Reading a nanobody interface, mutation by mutation

The target is a putative short-chain dehydrogenase/reductase (SDR) from Actinomycetes: MTLDGKSVVITGAATGIGRGITECVVKAGARVTLVGRREEPLRDLADRYGPAVAYVAQDVSAPGAAERIVATAADRFGGVDAVVNNAGLARFGRLDESDPALFDAMFAVNVRAPAELVRRALPHLRARRGSVVNISSVGAVLSMPGRSFYGATKAALNSLTRSLARELAPDVRVNAIMPGPVDTPMWNETGLDEAATERLRVDLRSSTPMGRFGEDTEIGRWVCMLLDPESSGWVTGALIPVDGGRTA

The starting binder is a 126-residue nanobody: QVQLVESGGGLVQAGDSLRLSCAASGRTTDDFLMAWFRQAPGKEREFVAAILLSSGNTYYADSVRGRFTISKDNAKNTVNLRMNSLKSEDTAIYYCAAFQLDFDVPDELGELIRYWGQGTQVTVSS

In silico complex, binder last:
């Protein structure tokens, strides 16, 4: 087991890509603190995985969030070996019609909360020669009208990743994954009928050279690799596209 | 934030045509799917038509295929539904909707980001 006995904090753990990350990290033998805003999905996951999994129902951007998250992981599992910053917020709009409050909210969730969580976990990470994986996006490097605020947050997260990698070496490795389009259950929430949904999905994957959506576990396996010092102990400061060729 | 305002509803005769418009303020990006739904009295809201803003590709429910056409007007920042050969069964409140299609970001709220207009009534009399 590549992560056997390691204590891993995962934000945004119950939804989207976070479900696949959680599955892979637990299968790798880790003990996991799941973080998300809604308690019920977190509790359902914790019940499924058993005593190796704890959870914190917490908005990562709220005051005191990082302290509560780290305290829970430390109390339950003895400390923190790794942090996966996956929680994110995206709101899109043209610049001249954008609300500054949304800019602030996206930076709080996508940039400040990751930095604060790493800062509060840092005594643990240093003592354990741990690691950080930030979930960025292809949006950090693609020019996409209407996504300027979101892209700015992910570019900022990429910059933070590289700076902290140099600053925290050799004790703590810091890397980012830049996912492309990943298949999620949100298709069931649009209200489109089945035929329309399938045609829409075909159209959306056409910009990806590999011709399909990624799976959440395809991201999760890369997270596990980057957390494992045997696999990636010489890797720090990396910004790794896992995107089916979308940014090539 | 996106706000959606429908217009163009009214009373028409079976066989007539009608054009609905949905004006989007806080105008959205290519990432949005714009759609029309309708709700007849005593029935569930149902999908009518959609257009993906990035490609212009369109999608239709079987009940309206060949009779309704969804289109976008980038200059006016509107999405239009042209309804031909109207039937009494088409009588409903028609709602414009916008969905942010982003499948690489977990939403902190845990649900699909969507916006709805207030609806416009279409009544088709025989």
């Amino acid at each position: 087991m590549t992560l056997d006995g390691k204590s891993v904090v995962i934000t945004g753990a119950a939804t989207g890509i976070g479900r696949g990350i959680t599955e892979c990290v637990v299968k790798a033998g880790a003990r996991v603190t799941l973080v998300g805003r809604r308690e019920e999905p977190l509790r359902d996951l914790a019940d499924r995985y058993g005593p190796a999994v704890a959870y914190v129902a917490q908005d990562v951007s709220a005051p005191g969030a990082a302290e509560r998250i780290v305290a829970t992981a430390a109390d339950r599992f003895g400390g923190v070996d790794a942090v996966v910053n996956n929680a994110g917020l995206a709101r899109f709009g043209r610049l001249d019609e954008s609300d500054p409050a949304l800019f602030d909210a996206m930076f709080a969730v996508n940039v400040r909360a990751p930095a604060e969580l790493v800062r509060r976990a840092l005594p643990h990470l240093r003592a354990r020669r741990g690691s950080v994986v930030n979930i960025s996006s292809v949006g950090a490097v693609l020019s996409m009208p209407g996504r300027s605020f979101y892209g700015a947050t992910k570019a900022a997260l990429n910059s933070l990743t590289r700076s902290l990698a140099r600053e925290l070496a050799p004790d703590v490795r810091v890397n980012a994954i830049m996912p492309g389009p990943v298949d999620t259950p949100m298709w069931n929430e649009t209200g489109l009928d089945e035929a329309a949904t399938e045609r829409l999905r075909v159209d959306l994957r056409s910009s990806t050279p590999m011709g399909r959506f990624g799976e959440d576990t395809e991201i999760g396996r890369w997270v596990c690799m980057l957390l494992d010092p045997e696999s990636s102990g010489w890797v720090t400061g990396a910004l790794i596209p896992v995107d089916g060729g979308r940014t090539a | 934030q996106v706000q959606l305002v429908e217009s163009g509803g009214g009373l028409v005769q079976a066989g007539d045509s009608l054009r609905l418009s949905c004006a989007a303020s806080g105008r959205t990006t290519d990432d949005f799917l714009m759609a029309w739904f309708r709700q007849a009295p005593g029935k569930e809201r149902e999908f009518v038509a959609a257009i993906l803003l990035s490609s212009g590709n369109t999608y239709y429910a079987d009940s309206v295929r060949g009779r309704f056409t969804i289109s976008k007007d980038n200059a006016k920042n509107t999405v239009n539904l042209r309804m031909n050969s109207l039937k009494s069964e088409d009588t409903a409140i028609y709602y414009c909707a916008a969905f942010q299609l982003d499948f690489d970001v977990p939403d902190e709220l845990g649900e699909l980001i969507r916006y709805w207009g207030q609806g416009t009534q279409v009544t088709v009399s025989s």

The nanobody's CDR3 reaches in among target residues including F92, R147, Y150, M186 and W187, while its CDR2 lies against the helix carrying L200, D203 and L204. Numbering is sequential along each chain, not by an antibody scheme. Every structure and outcome here is computed, not measured in an assay. Each candidate is made from, and compared with, the reference, meaning the best design so far. Mutations always belong to the binder.

Is Y59F likely to gain or lose affinity? In CDR2, Y59 rests on target R199, L200 and D203 and hydrogen-bonds to D203. It is likely to lose affinity. F59 stays against R199 and L200 but has no hydroxyl to offer D203. Binder S55 picks up a bond to that aspartate, apparently without making up the loss.

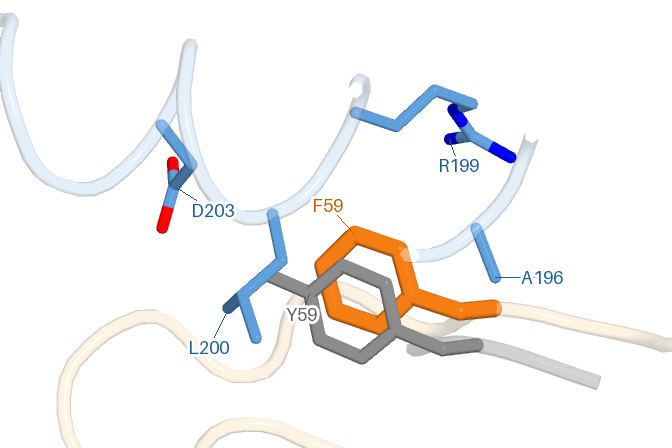
Y59F beside target R199, L200 and D203, with the old side chain gray, the new one orange and target residues blue. Dashes in these pictures mark polar contacts in a single prediction; some don't hold up in repeat predictions, and the text doesn't count them.

Is L33M+Y59F+I113V likely to make the binder stickier? Besides Y59, this replaces L33 in CDR1, which meets target L192 and L200, and I113 in CDR3, which leans on R91. No, it is likely much less sticky. M33 keeps both leucine contacts, but F59 again lacks the D203 bond and the shorter V113 lets go of R91. The other mutations probably add to the cost of Y59F, though their shares are unknown.

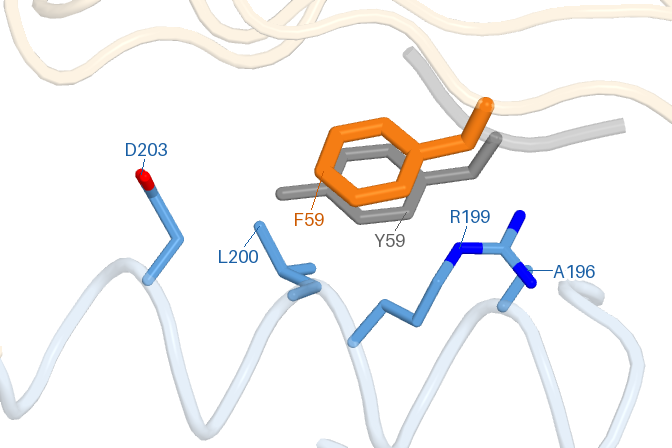
Y59F with target A196, R199, L200 and D203.

Would F103I+G110E+R114Y be preferred over the reference? In CDR3, F103 sits among target P181, M186, W187, L204 and F213, G110 grazes R38, and R114 hydrogen-bonds to the E189 backbone. Yes, it is predicted to bind better, and it becomes the reference. The pose shifts: I103 keeps those neighbors except M186, E110 meets T15, and Y114 finds no lasting partner. Binder D107 also gains a hydrogen bond to target Y150. The loop may sit better overall, but no one mutation can be credited.

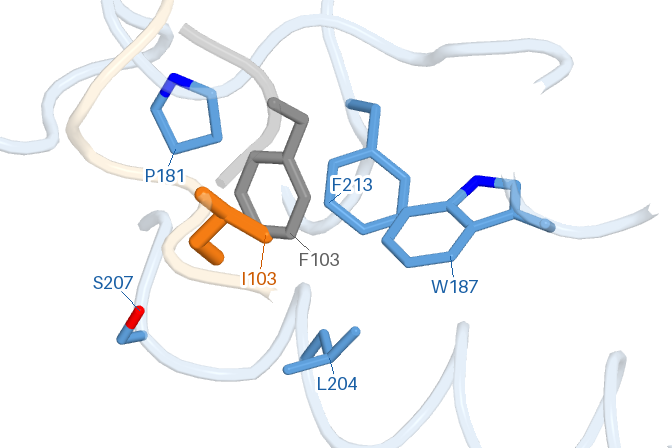
F103I among target P181, W187, L204 and F213, with the old binder laid onto the new pose.

Should P106M raise or lower affinity? This CDR3 proline now lies against target I17. Affinity is predicted to rise, and the mutation is carried forward. The pose moves again, M106 settles on T184, M186 and W187, and binder D104 forms a salt bridge with target R147 as binder D31 loses one. A long, flexible, nonpolar side chain seems to suit this largely hydrophobic patch, and removing proline may also free the loop's backbone.

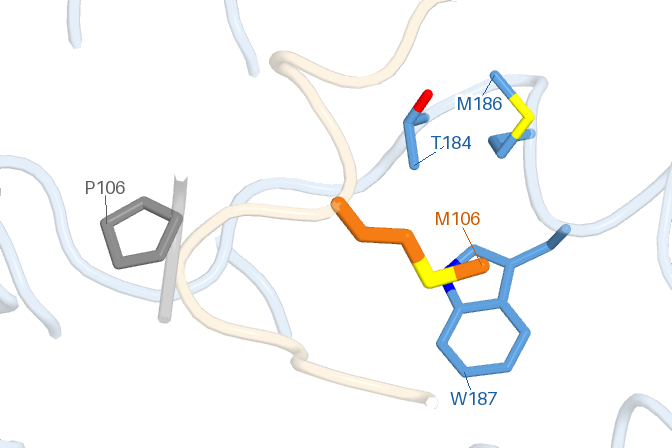
P106M with target T184, M186 and W187, the old binder laid onto the new pose.

Does I103Y+Y114R make for a stickier binder? I103 touches target P181, L204 and F213, while Y114 now rests on T190 and hydrogen-bonds to the backbone of E189 and T190. No, it is likely less sticky. Y103 adds a hydrogen bond to T208, and R114 trades T190 for a salt bridge with E189. However, binder D104 slips from target R147 and R246, and M106 from T184, so the new polar contacts may come at the expense of the loop's fit.

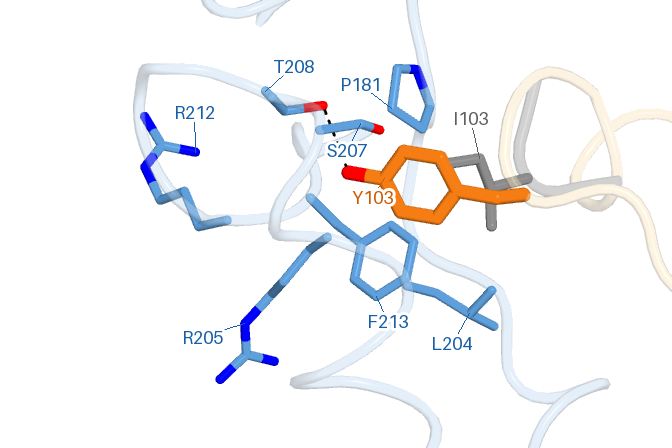
I103Y among target P181, L204, R205, T208 and F213.

Would E110D be favored over the reference? E110 in CDR3 now forms a salt bridge with target R37. No, neither is predicted to bind better, and the reference stays. D110 keeps the charge but, being shorter, only brushes T15, R37 and M186. The bridge may contribute little, or new contacts from CDR1 and CDR2 may offset its loss.

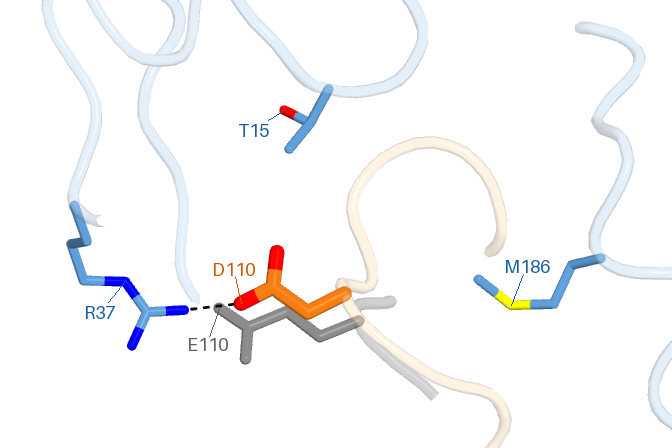
E110D near target T15, R37 and M186.

Is L52Y+Q100R likely to gain or lose affinity? L52 in CDR2 touches target L204, and Q100 in CDR3 lies on F92. It is likely to gain affinity, and it becomes the reference. Y52 stays on L204, while R100 keeps F92 and reaches E97 with a salt bridge. Arginine plausibly fits because its long stem can lie on the ring while its charged tip meets the acid, although neither mutation is tested alone.

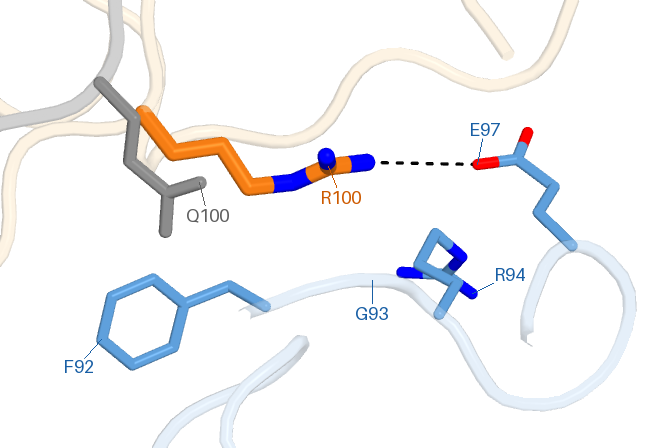
Q100R with target F92, G93, R94 and E97.

Is D31G+E110K+L112F likely to be stickier? D31 in CDR1 touches target M144, E110 pairs with R37, and L112 in CDR3 covers M186, E189 and T190. No, it is likely far less sticky. F112 keeps those neighbors, but G31 loses M144, K110 has no stable partner, and the bridge from binder D104 to target R147 breaks. Since E110D gives up the R37 bridge at no evident cost, that loss alone seems insufficient. A positive charge near R37, or the other mutations, may matter more.

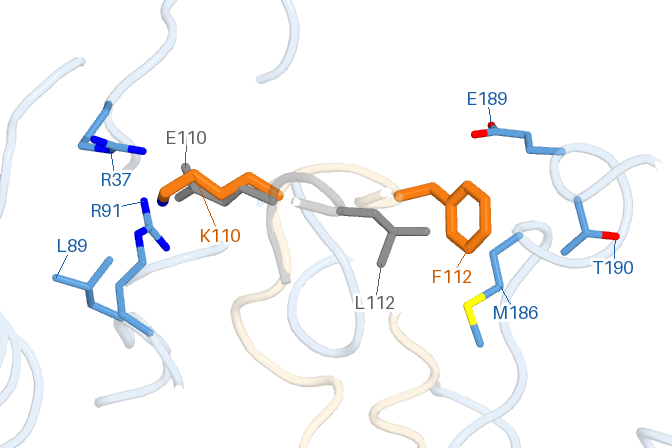
L112F and E110K with target R37, R91, M186, E189 and T190.

Would D31W+M106V be preferred for engaging the target? D31 lies against target M144, and M106 against T184, M186 and W187. No, the reference is predicted to bind much better. In a shifted pose, W31 makes no lasting contact and V106 touches I17 instead. Valine is probably too short for methionine's patch, though the bulky tryptophan could share the blame.

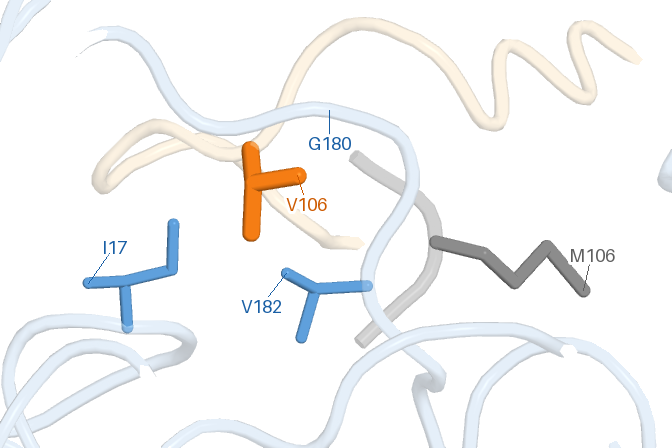
M106V near target I17, G180 and V182, the old binder laid onto the new pose.

Which way should R27N+M106Y move affinity? R27 in CDR1 only skims target R94 and E97, while M106 occupies its patch around W187. A large loss is predicted. N27 gains a hydrogen bond to the R94 backbone, but the pose changes and Y106 ends up on I17 and V182. A rigid ring may be unable to nestle where methionine does, although R27N is not ruled out as a cause.

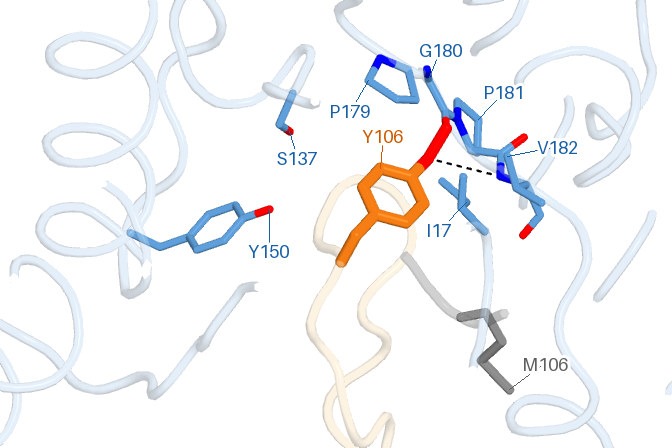
M106Y near target I17, Y150, P181 and V182, the old binder laid onto the new pose.

Would I103T+E108Q make the binder stickier? I103 contacts target P181 and L204, while E108 in CDR3 hydrogen-bonds to Y150 and forms a salt bridge with K154. No, it is likely much less sticky. T103 keeps both neighbors and adds W187 and F213, but the neutral Q108 loses both polar interactions. The missing charge is a plausible cause, as is placing a hydroxyl in a hydrophobic pocket.

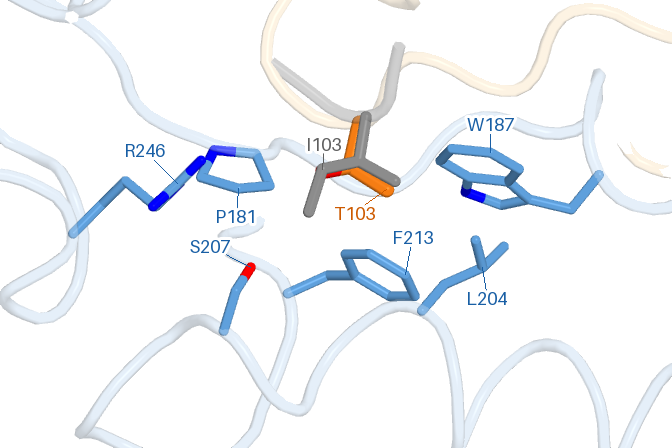
I103T among target P181, W187, L204 and F213.

Would G26F+D102P+L112V be chosen over the reference? G26 in CDR1 has no regular partner, D102 in CDR3 forms a salt bridge with target R147, and L112 spans M186, E189 and T190. No, the reference is predicted to bind far better. F26 finds no partner either, P102 cannot form the bridge, and V112 retains only M186. Lost charge pairing and thinner packing probably both hurt, and proline may also distort the loop.

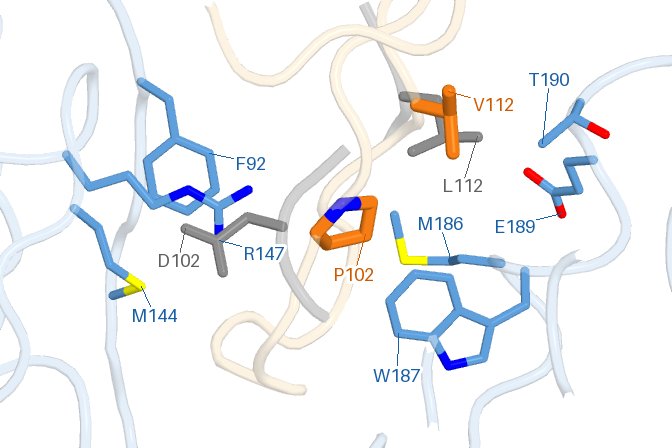
L112V and D102P with target F92, R147, M186, E189 and T190.

Is T29D+M106P+E110Y likely to gain or lose affinity? T29 in CDR1 touches target R94, M106 covers T184, M186 and W187, and E110 pairs with R37. It is likely to lose affinity. D29 gains a salt bridge to R94, and Y110 swaps R37 for A90, F92 and M186. P106, however, sits by I17, S137 and P179, and binder D107 loses target I17, V182 and T184. The new contacts apparently fail to pay for the rearranged loop.

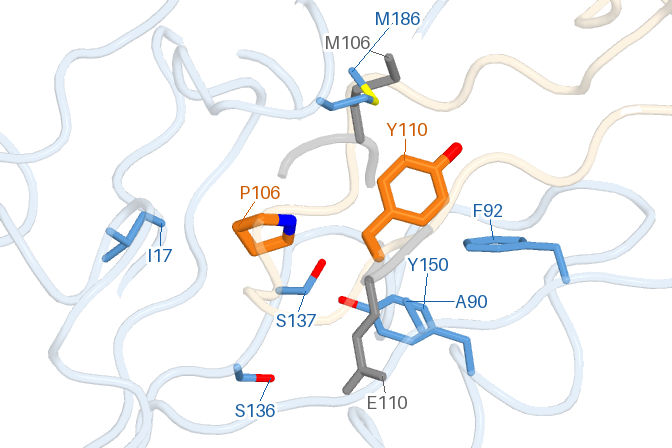
M106P and E110Y with target I17, A90, F92, S137 and M186, the old binder laid onto the new pose.

Is L109G+Y114I likely to make the binder stickier? In CDR3, L109 lightly touches target A90, F92 and M186, and Y114 rests on T190 and hydrogen-bonds to its backbone. No, it is likely far less sticky. G109 loses steady contact, and I114 merely grazes E189. Isoleucine's side chain cannot hydrogen-bond and glycine may loosen the loop, so either could be responsible.

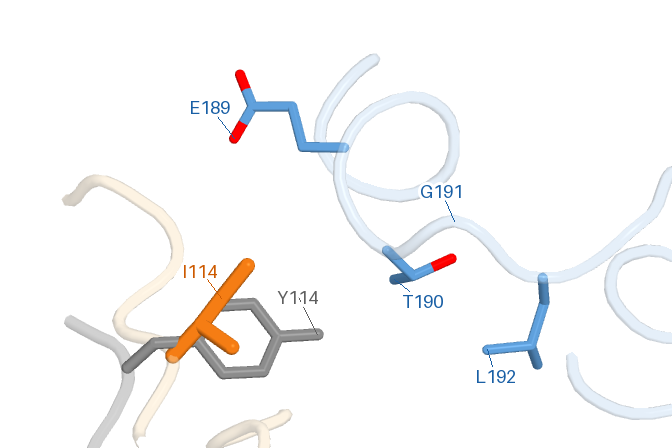
Y114I beside target E189, T190, G191 and L192.

Would R27K+V105G+M106L be preferred over the reference? R27 skims target R94 and E97, V105 in CDR3 lies on F92 and Y150, and M106 sits on T184, M186 and W187. No, the reference is predicted to bind much better. The pose shifts, with K27 bonding to the E97 backbone, G105 to the I17 backbone, and L106 moving onto Y150. Binder D102 also loses its bridge to target R147. Giving up the packing of two adjacent side chains probably unseats CDR3.

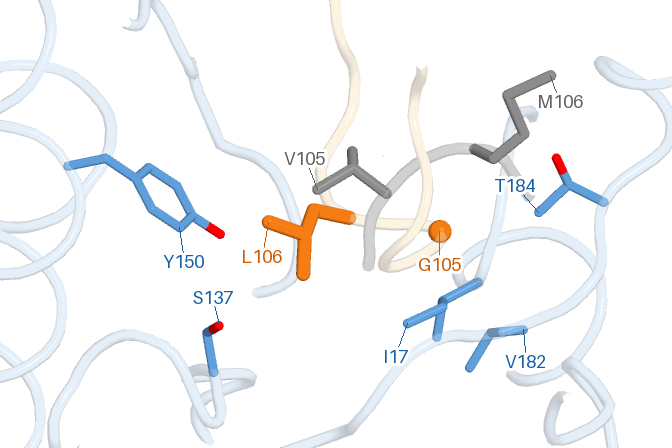
M106L and V105G with target I17, S137, Y150, V182 and T184, the old binder laid onto the new pose.

The best design overall carries L52Y+Q100R+F103I+P106M+G110E+R114Y. It is predicted to bind far better than the start, with a confidently modelled interface, and its sequence is: QVQLVESGGGLVQAGDSLRLSCAASGRTTDDFLMAWFRQAPGKEREFVAAIYLSSGNTYYADSVRGRFTISKDNAKNTVNLRMNSLKSEDTAIYYCAAFRLDIDVMDELEELIYYWGQGTQVTVSS

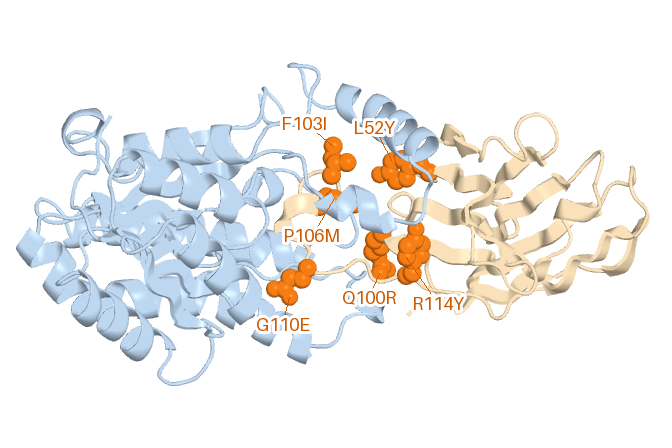
The final complex, with the target pale blue, the binder pale orange and side chains that differ from the start as orange spheres.

For this target, the predictions favor a CDR3 that combines nonpolar packing with well-placed charges. The clearest evidence, from single mutations, supports methionine at binder position 106 against target T184, M186 and W187, and tyrosine at 59 in CDR2, with its hydroxyl on target D203. Every candidate that replaces M106 leaves that patch and fares worse, though each carries other mutations too.

Combined mutations give less certain support to hydrophobic binder residues at 103, 105 and 112: isoleucine by target P181 and L204, valine by F92 and Y150, and leucine by M186 and T190. They also favor Y114 on target T190 and Y52 on L204. Among charges, the favored design sets binder D102 and D104 against target R147, E108 against K154, and R100 against E97, while either acid serves at 110. The predictions argue against removing the hydroxyl at 59 and, more tentatively, against neutralizing the acids at 102 and 108, putting a positive charge at 110, shrinking CDR3's hydrophobic side chains, or adding a polar contact that displaces the rest of the loop.